The starting design was a 117-residue nanobody, modelled against a DUF397 domain-containing protein from Pseudonocardiaceae.

Target sequence: MTSNNTSTARRDGPTGAWFKSSRSKPNGNECVEVCFGTDLVHIRDSKDCGAGPVLSVPAGHWARFLDEVVGRAPVDSNTVIKIVIGADGGASLHARSNPDKILSYTPGEWSAFVAGVCNAEFDLPDTEVLAA

Starting nanobody: QVQLQESGGGLVQAGGSLRLSCAASGSDISDYQVGWYRQAPGKQRELVAVITRKKTYYADSVKGRFTISRDNAKNTVYLQMDSLRPEDTAVYYCNALIYDDAVVRYWGQGTQVTVSS

Predicted structure:
Amino acid sequence: MTSNNTSTARRDGPTGAWFKSSRSKPNGNECVEVCFGTDLVHIRDSKDCGAGPVLSVPAGHWARFLDEVVGRAPVDSNTVIKIVIGADGGASLHARSNPDKILSYTPGEWSAFVAGVCNAEFDLPDTEVLAA
Amino acid sequence: QVQLQESGGGLVQAGGSLRLSCAASGSDISDYQVGWYRQAPGKQRELVAVITRKKTYYADSVKGRFTISRDNAKNTVYLQMDSLRPEDTAVYYCNALIYDDAVVRYWGQGTQVTVSS
Repeated sequence: MTSNNTSTARRDGPTGAWFKSSRSKPNGNECVEVCFGTDLVHIRDSKDCGAGPVLSVPAGHWARFLDEVVGRAPVDSNTVIKIVIGADGGASLHARSNPDKILSYTPGEWSAFVAGVCNAEFDLPDTEVLAA
Repeated sequence: QVQLQESGGGLVQAGGSLRLSCAASGSDISDYQVGWYRQAPGKQRELVAVITRKKTYYADSVKGRFTISRDNAKNTVYLQMDSLRPEDTAVYYCNALIYDDAVVRYWGQGTQVTVSS
């Protein structure tokens, strides 16, 4: 971690704060983290303490990515991230524009993310927020 | 443990209709994501329709012809299939995604739908 507070966002709101599923372990740094930027949504692995790759999804493509994560859209239907599910239930996210950018998650990390998606915790709040 | 039982499959002529049912036991599925998927011989299992607490989702190939719905009193999800075509022939599977404590996907055993020309 580059800081004790992975969310600094009282003033900056969703556009500058990294957040994780409510189902992630409270003291764990082993989770999918998401940050809403102005025109992009960013994904990282908290295990890397900010040192690892960051995958970025255009805001207009974010909903299709989430739908694929939970089986509401066909496999490989999103054009930004390849989702690979391992036999153990973990997952790898591969940036399609740069296949060397890979995030790898354990079954527990991935499961918490899936639950968060199902609970709408990662839905973009409003296009006006991102456009401002 | 949740158990899902599909029913309502069968043989039907093109242009006909069937209604599939997915009855759940062992847990209440009223607020969870439930979906229908199908697999034709030699093909990968593909999405048909999904219902969540708030929304419904459909594969493009079935949109306008199939309707997913839920009867929470019967703990059952339905797939109404109208204007059936030979390419709809497949085994249809129900899937529930439960996330009370751990996230678990439950699958039914499937029901065969055969559409004759």

Residues are numbered sequentially along each chain, not by an antibody scheme. The binder's Q33, Y37, L47, V50, Y57 and R105 gathered around target residues V70 to A73, where a helix runs into a loop. From CDR3, L97, Y99 and V103 lay against the target helix spanning S111 to N119.

Nothing was measured in a laboratory: both the structures and the effects of mutations were computed. Each variant was made from the best design so far, called the working design.

## Variant 1: V103Y

V103 in CDR3 rested against the target's S111 and A115, with its backbone hydrogen-bonded to S111. Compared with the working design, V103Y was predicted to bind more weakly. The variant could not be placed reliably on the target, so its contacts were unknown. A tyrosine ring may have been too bulky so close to the helix.

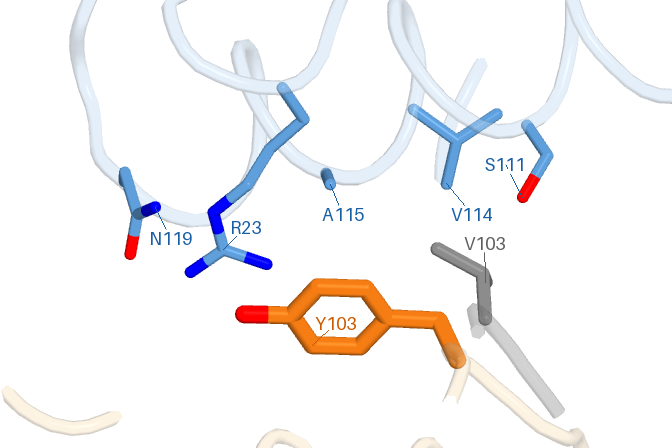
V103Y laid onto the earlier pose, with the old side chain gray, the new one orange, and target residues R23, S111, V114, A115 and N119 blue. Here and below, any dashes link polar atoms that lie close in one sampled model; the text follows the consensus of the predictions, so the two can differ.

## Variant 2: Y57F and V103S

Y57F removed the hydroxyl from a CDR2 ring lying against target R72, while V103S put a small polar group beside target S111 and A115. This variant, set against the working design, was a weaker binder in the prediction. No dependable pose emerged. Serine may have given up useful nonpolar contact, but either mutation could have been responsible.

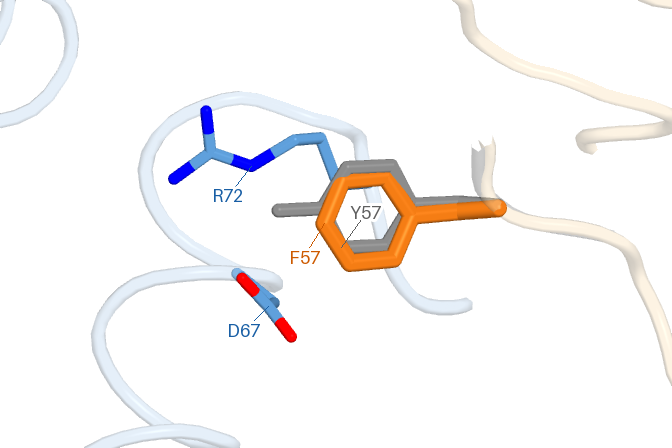
Y57F laid onto the earlier pose, near target D67 and R72.

## Variant 3: D28S and A102P

Neither D28 in CDR1 nor A102 in CDR3 made steady contact with the target. In the D28S and A102P mutant, predicted binding was diminished. Its position was uncertain, and direct contacts did not explain the loss. Proline restricts the backbone, so one possibility was that it disturbed the CDR3 shape needed for this particular pose.

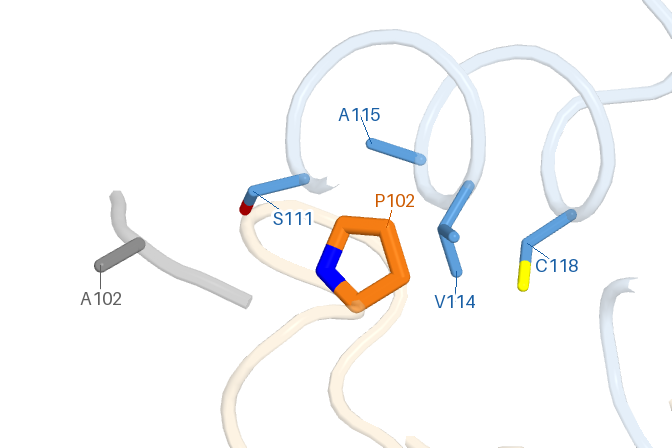
A102P laid onto the earlier pose, with target S111, V114, A115 and C118.

## Variant 4: Y57F and Y99L

The binder's Y57 touched target R72. Its Y99 lay across target A115, C118 and N119, hydrogen-bonding to N119 and, through its backbone, to R23. There was reason to expect that Y57F with Y99L made binding weaker. The complex could not be modelled with confidence. Leucine may have covered the helix less well than a flat ring, although its effect was not separated from that of Y57F.

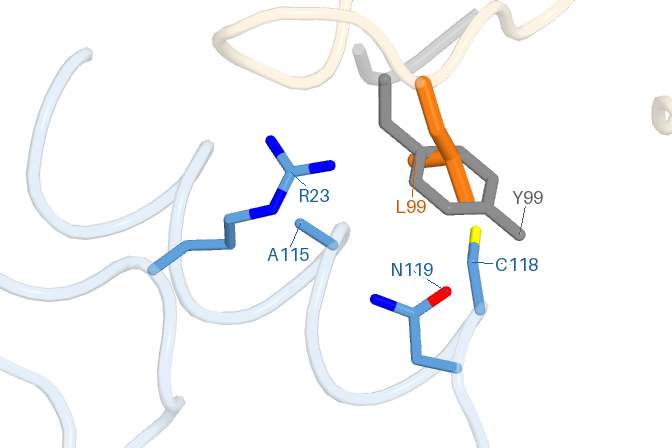
Y99L beside target R23, A115, C118 and N119.

## Variant 5: D28S

D28S alone removed a negative charge from a CDR1 position with no lasting target contact. Against the working design, its computed binding was about equivalent, and it was not kept. Serine found no steady partner either. This pointed to A102P, alone or in combination, as the likely trouble in variant 3.

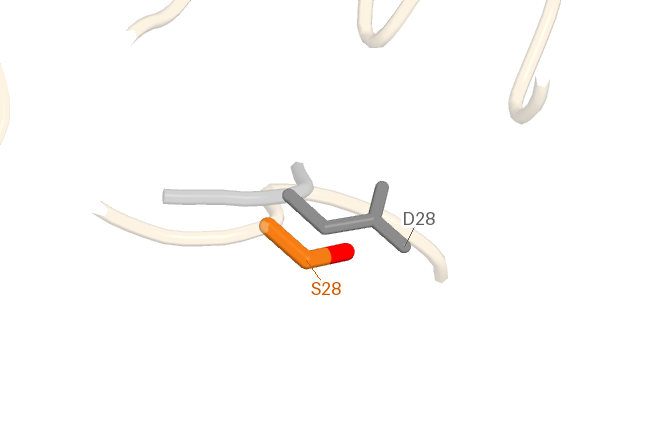
D28S, with no target residue near enough to draw.

## Variant 6: Q33L

Q33 in CDR1 hydrogen-bonded to the backbone of target V70 and to R72, against which it also rested. The Q33L variant was modelled as a weaker binder than the working design. It had no well-defined pose. Leucine is close to glutamine in size but its side chain cannot form hydrogen bonds, suggesting that the amide mattered.

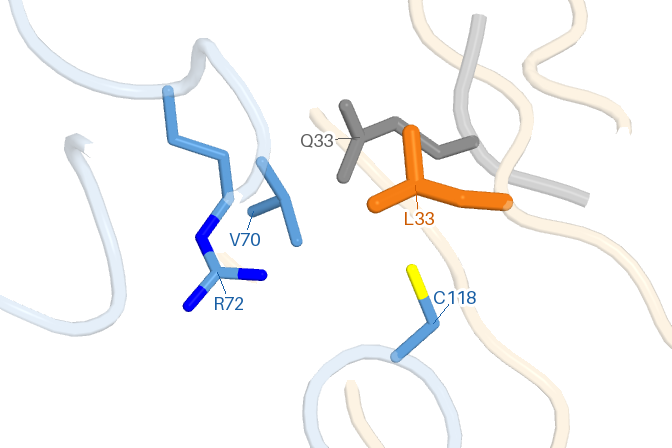
Q33L beside target V70, R72 and C118.

## Variant 7: Y99F

Y99F removed only the hydroxyl from the CDR3 tyrosine that hydrogen-bonded to target N119 and covered A115 and C118. In this mutant, predicted binding was greatly enhanced, and it became the working design.

The nanobody shifted on the target. F99 now lay against target R23, V114, A115 and C118, with a backbone hydrogen bond to S111. The binder's Q33 gained contact with target V70 and C118, and its K54 with target N119. In exchange, binder residues L47, L97 and V103 lost contact with target A73, C118 and A115, respectively. A hydroxyl is costly to bury without a good partner, so removing it probably let the ring settle onto a more nonpolar part of the helix.

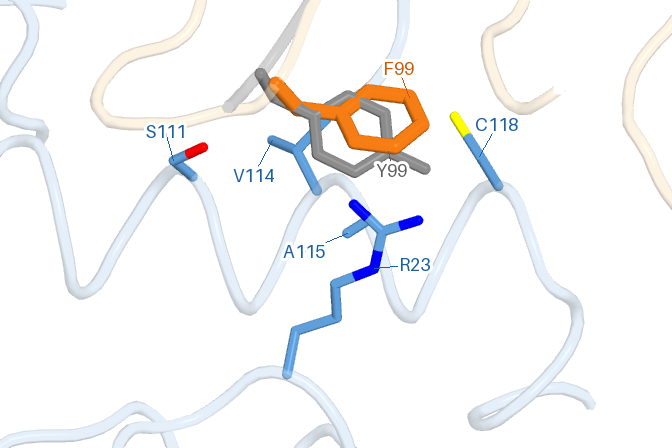
Y99F with the old binder laid onto the new pose, among target R23, S111, V114, A115 and C118.

## Variant 8: Q33F and T52Q

In the new pose, the binder's Q33 kept its hydrogen bonds to target V70 and R72, and T52 in CDR2 bonded to the backbone of target C118. Relative to the working design, Q33F with T52Q was predicted to be far weaker. No reliable placement was found. The ring removed an amide and the glutamine lengthened a short polar side chain, so either could have broken these close hydrogen bonds.

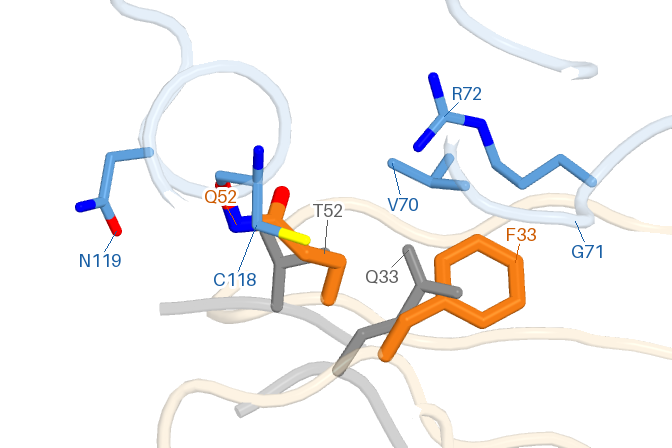
Q33F and T52Q with target V70, G71, R72, C118 and N119.

## Variant 9: L97F and V103F

In CDR3, L97 touched target V70, while V103 sat against target W110, S111 and V114. The variant carrying L97F and V103F, set against the working design, was computed to be a far weaker binder. Its pose was unresolved. Both positions stayed hydrophobic, which made crowding by one or both rings a plausible cause.

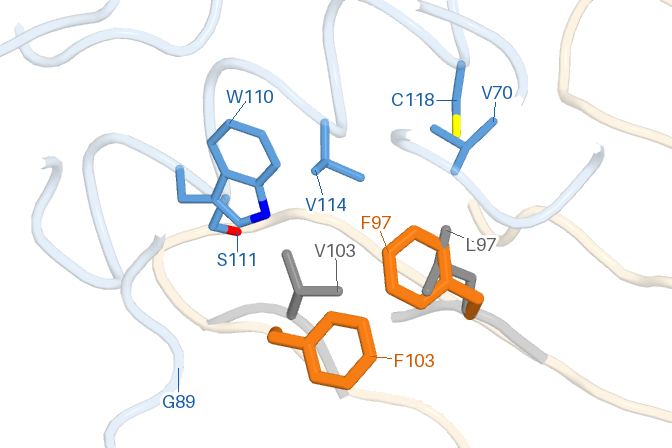
L97F and V103F laid onto the earlier pose, with target V70, W110, S111, V114 and C118.

## Variant 10: T52L and R53D

These CDR2 neighbours held the end of the target helix, T52 by a hydrogen bond to the backbone of C118 and R53 by one to N119. In the T52L and R53D mutant, modelled binding was sharply diminished. The new contacts could not be established. Both bonds may have been lost, since leucine has no hydroxyl and aspartate is much shorter than arginine and opposite in charge.

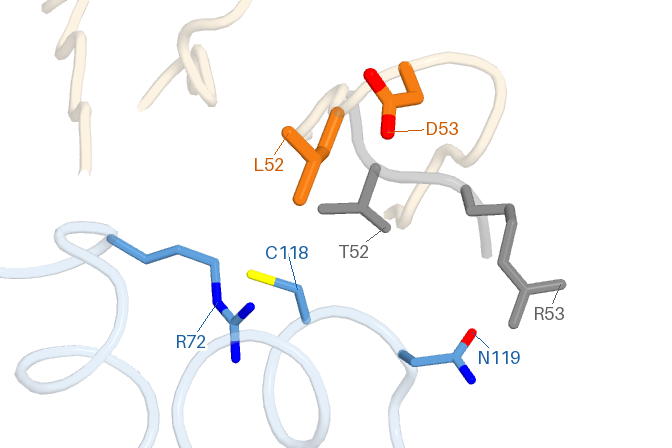
T52L and R53D near target R72, C118 and N119.

## Variant 11: D28S and R105L

The binder's D28 still had no steady partner, whereas R105 in CDR3 hydrogen-bonded to the backbone of target V70. There was reason to expect that D28S with R105L made binding stronger, and both were carried forward.

Neither new residue held a steady contact, but the binder's L97 now also reached target V114. Replacing the long, charged arginine may have let CDR3 settle closer. The neutral result for D28S in variant 5 hinted at R105L as the cause, but that came from a different pose, and R105L was never tried alone.

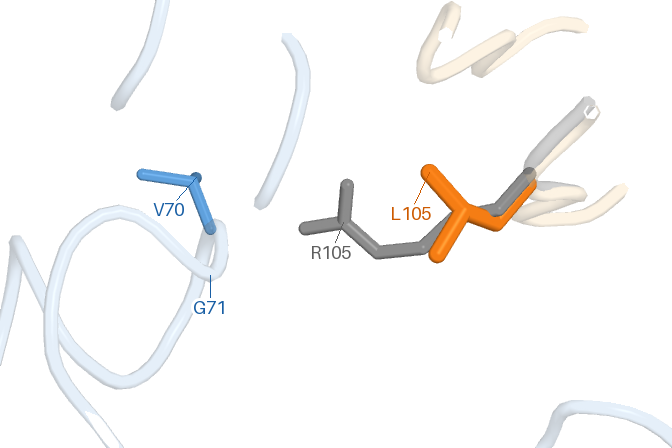
R105L near target V70 and G71.

## Variant 12: K54T

K54 in CDR2 lay along target N119 and A120. Compared with the working design, K54T was far weaker in predicted binding. It gave no trustworthy pose. Lysine offers a long hydrocarbon stem as well as a charge, and short, branched threonine probably could not supply the same reach.

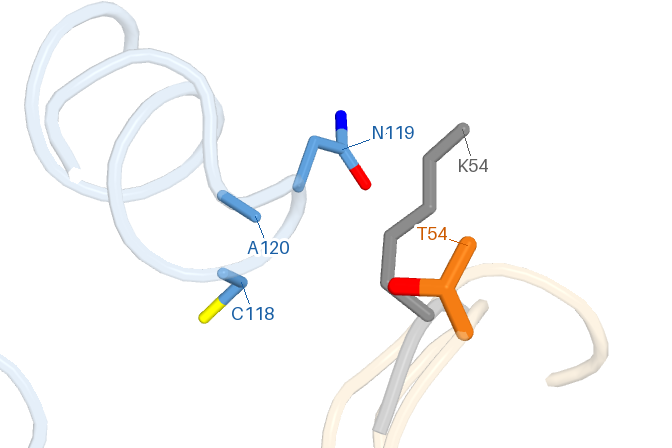
K54T laid onto the earlier pose, beside target C118, N119 and A120.

## Variant 13: K55R and L97I

The binder's K55 formed a salt bridge with target D123, and its L97 touched target V70 and V114. The K55R and L97I variant was predicted to be a much weaker binder than the working design. Where it sat remained unclear. Charge and hydrophobicity were both conserved, so side-chain shape seemed to matter at one or both positions.

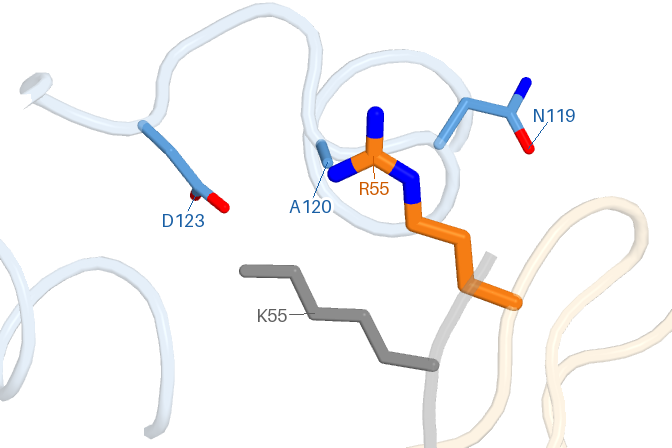
K55R near target N119, A120 and D123.

## Variant 14: V50F and A102I

V50 in CDR2 rested against target R72, while A102 in CDR3 only grazed target P107 and S111. In the V50F and A102I mutant, computed binding was enhanced, and both mutations joined the working design.

F50 kept the contact with target R72, and I102 brushed target D88 and S111. The binder's Y57 lost contact with target R72 and its K54 with target A120, while its K55 came near the like-charged R72. An aromatic face can pair well with arginine, which may have outweighed these costs, but the gain could not be assigned to either mutation.

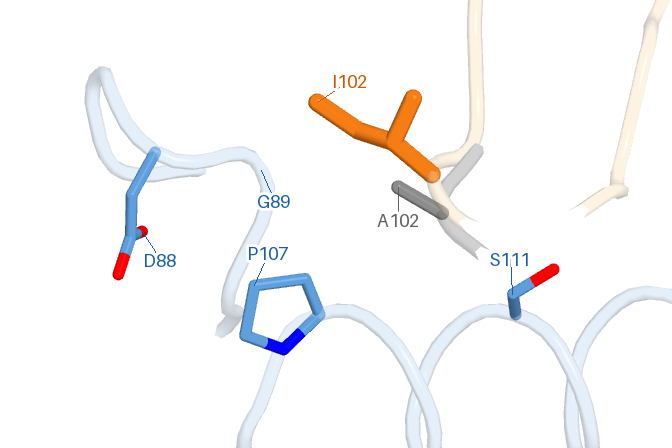
A102I with target D88, G89, P107 and S111.

## Variant 15: S28D and I102P

S28D restored aspartate at a binder position without steady contact, and I102P replaced a side chain that lightly touched target D88 and S111. The pair was expected to make binding neither appreciably stronger nor weaker, so the working design stood.

D28 stayed free and P102 skimmed target D88 and G89. The binder's D101 gained contact with target P107 and G108, perhaps offsetting the loss of backbone hydrogen bonds from its F99 and D100 to target S111. In contrast to variant 3, proline appeared tolerable in this setting.

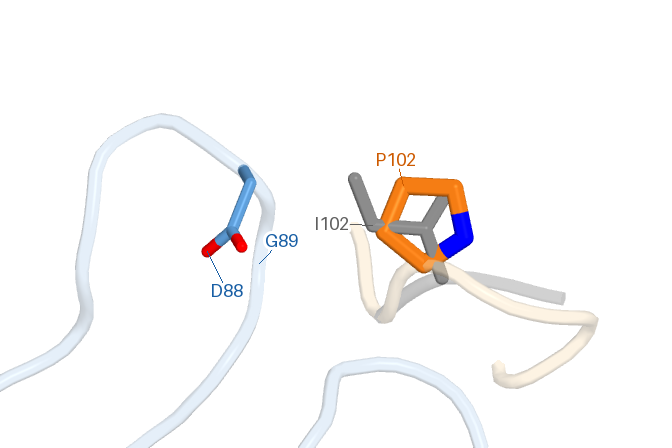
I102P near target D88 and G89.

## Variant 16: D100H and D101I

In CDR3, the backbone of D100 bonded to target S111, and D101 made glancing contact with target P107, G108 and S111. Against the working design, D100H with D101I was predicted to bind far more weakly. It could not be positioned with any certainty. The sparse side-chain contacts did not explain so large a loss, though the aspartates may have supported the loop's shape.

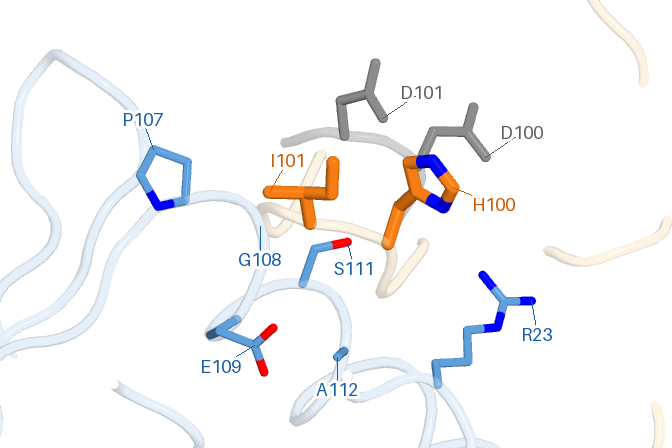
D100H and D101I laid onto the earlier pose, with target R23, P107, G108, E109, S111 and A112.

## Variant 17: V103F

The binder's V103, nestled against target W110, S111 and V114, was now mutated alone. The V103F variant, set against the working design, was a weaker binder in the model.

The ring touched target S111, V114 and A115 but not W110. The binder's L97 and F99 both lost target V114, F99 traded its backbone hydrogen bond to S111 for simple contact, and binder R53 approached the like-charged target R23. The larger side chain seemed to displace its neighbours from the helix.

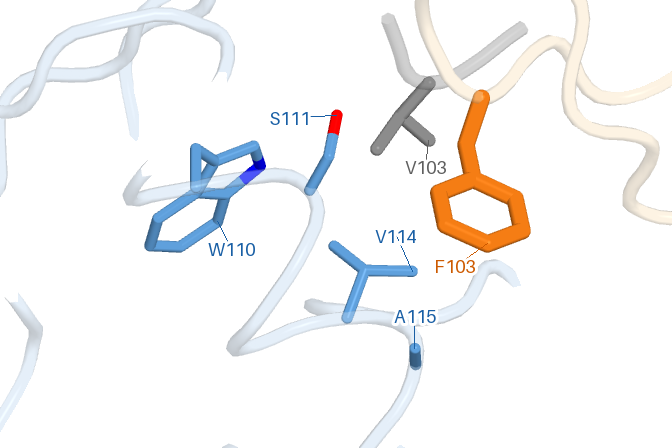
V103F with target W110, S111, V114 and A115.

## Variant 18: F99R

The binder's F99 lay against target R23, V114, A115 and C118, its backbone bonded to R23 and S111. There was reason to expect that F99R made binding far weaker. No convincing pose was obtained. Arginine probably fitted poorly because it brought a positive charge onto a largely nonpolar patch beside target R23.

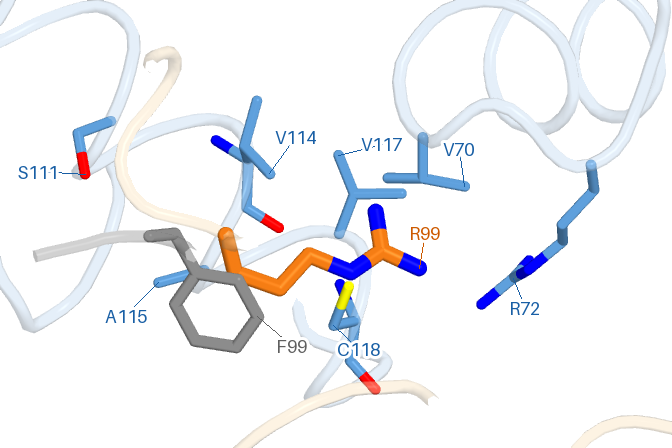
F99R laid onto the earlier pose, with target V70, R72, S111, V114, A115 and C118.

## The resulting design

The best design overall was variant 14, carrying D28S, V50F, Y99F, A102I and R105L. It was predicted to bind far better than the start, with a confidently modelled interface.

Final nanobody: QVQLQESGGGLVQAGGSLRLSCAASGSSISDYQVGWYRQAPGKQRELVAFITRKKTYYADSVKGRFTISRDNAKNTVYLQMDSLRPEDTAVYYCNALIFDDIVVLYWGQGTQVTVSS

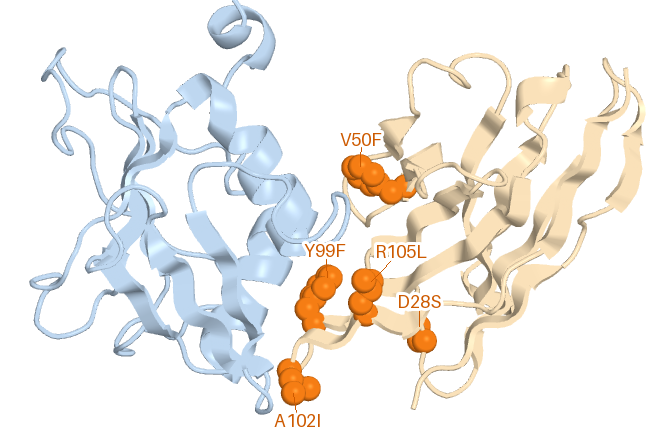
The final complex, with the target pale blue, the binder pale orange, and side chains that differ from the start as orange spheres.

The predictions favored a closely fitted nonpolar surface against target V70 and the helix from W110 to C118. Phenylalanine at binder position 99 was the clearest preference, ahead of tyrosine and arginine. Beside it, leucine at 97 and compact valine at 103 completed the surface.

Around that core, they favored keeping the binder's polar contacts: the Q33 amide at target V70 and R72, the short T52 at the backbone of target C118, the long K54 along target N119, and the positive K55 opposite target D123. Of these, only Q33 and K54 were mutated alone. Binder Y37, bonded to the backbone of target G71, was never varied. An aromatic F50 against target R72 was favored together with I102, as was L105 with S28.

The changes to avoid, by these predictions, were a ring at binder position 103, a hydroxyl or positive charge at 99, a hydrophobic residue at 33, shortening K54 to threonine, and replacing the aspartates at 100 and 101 together.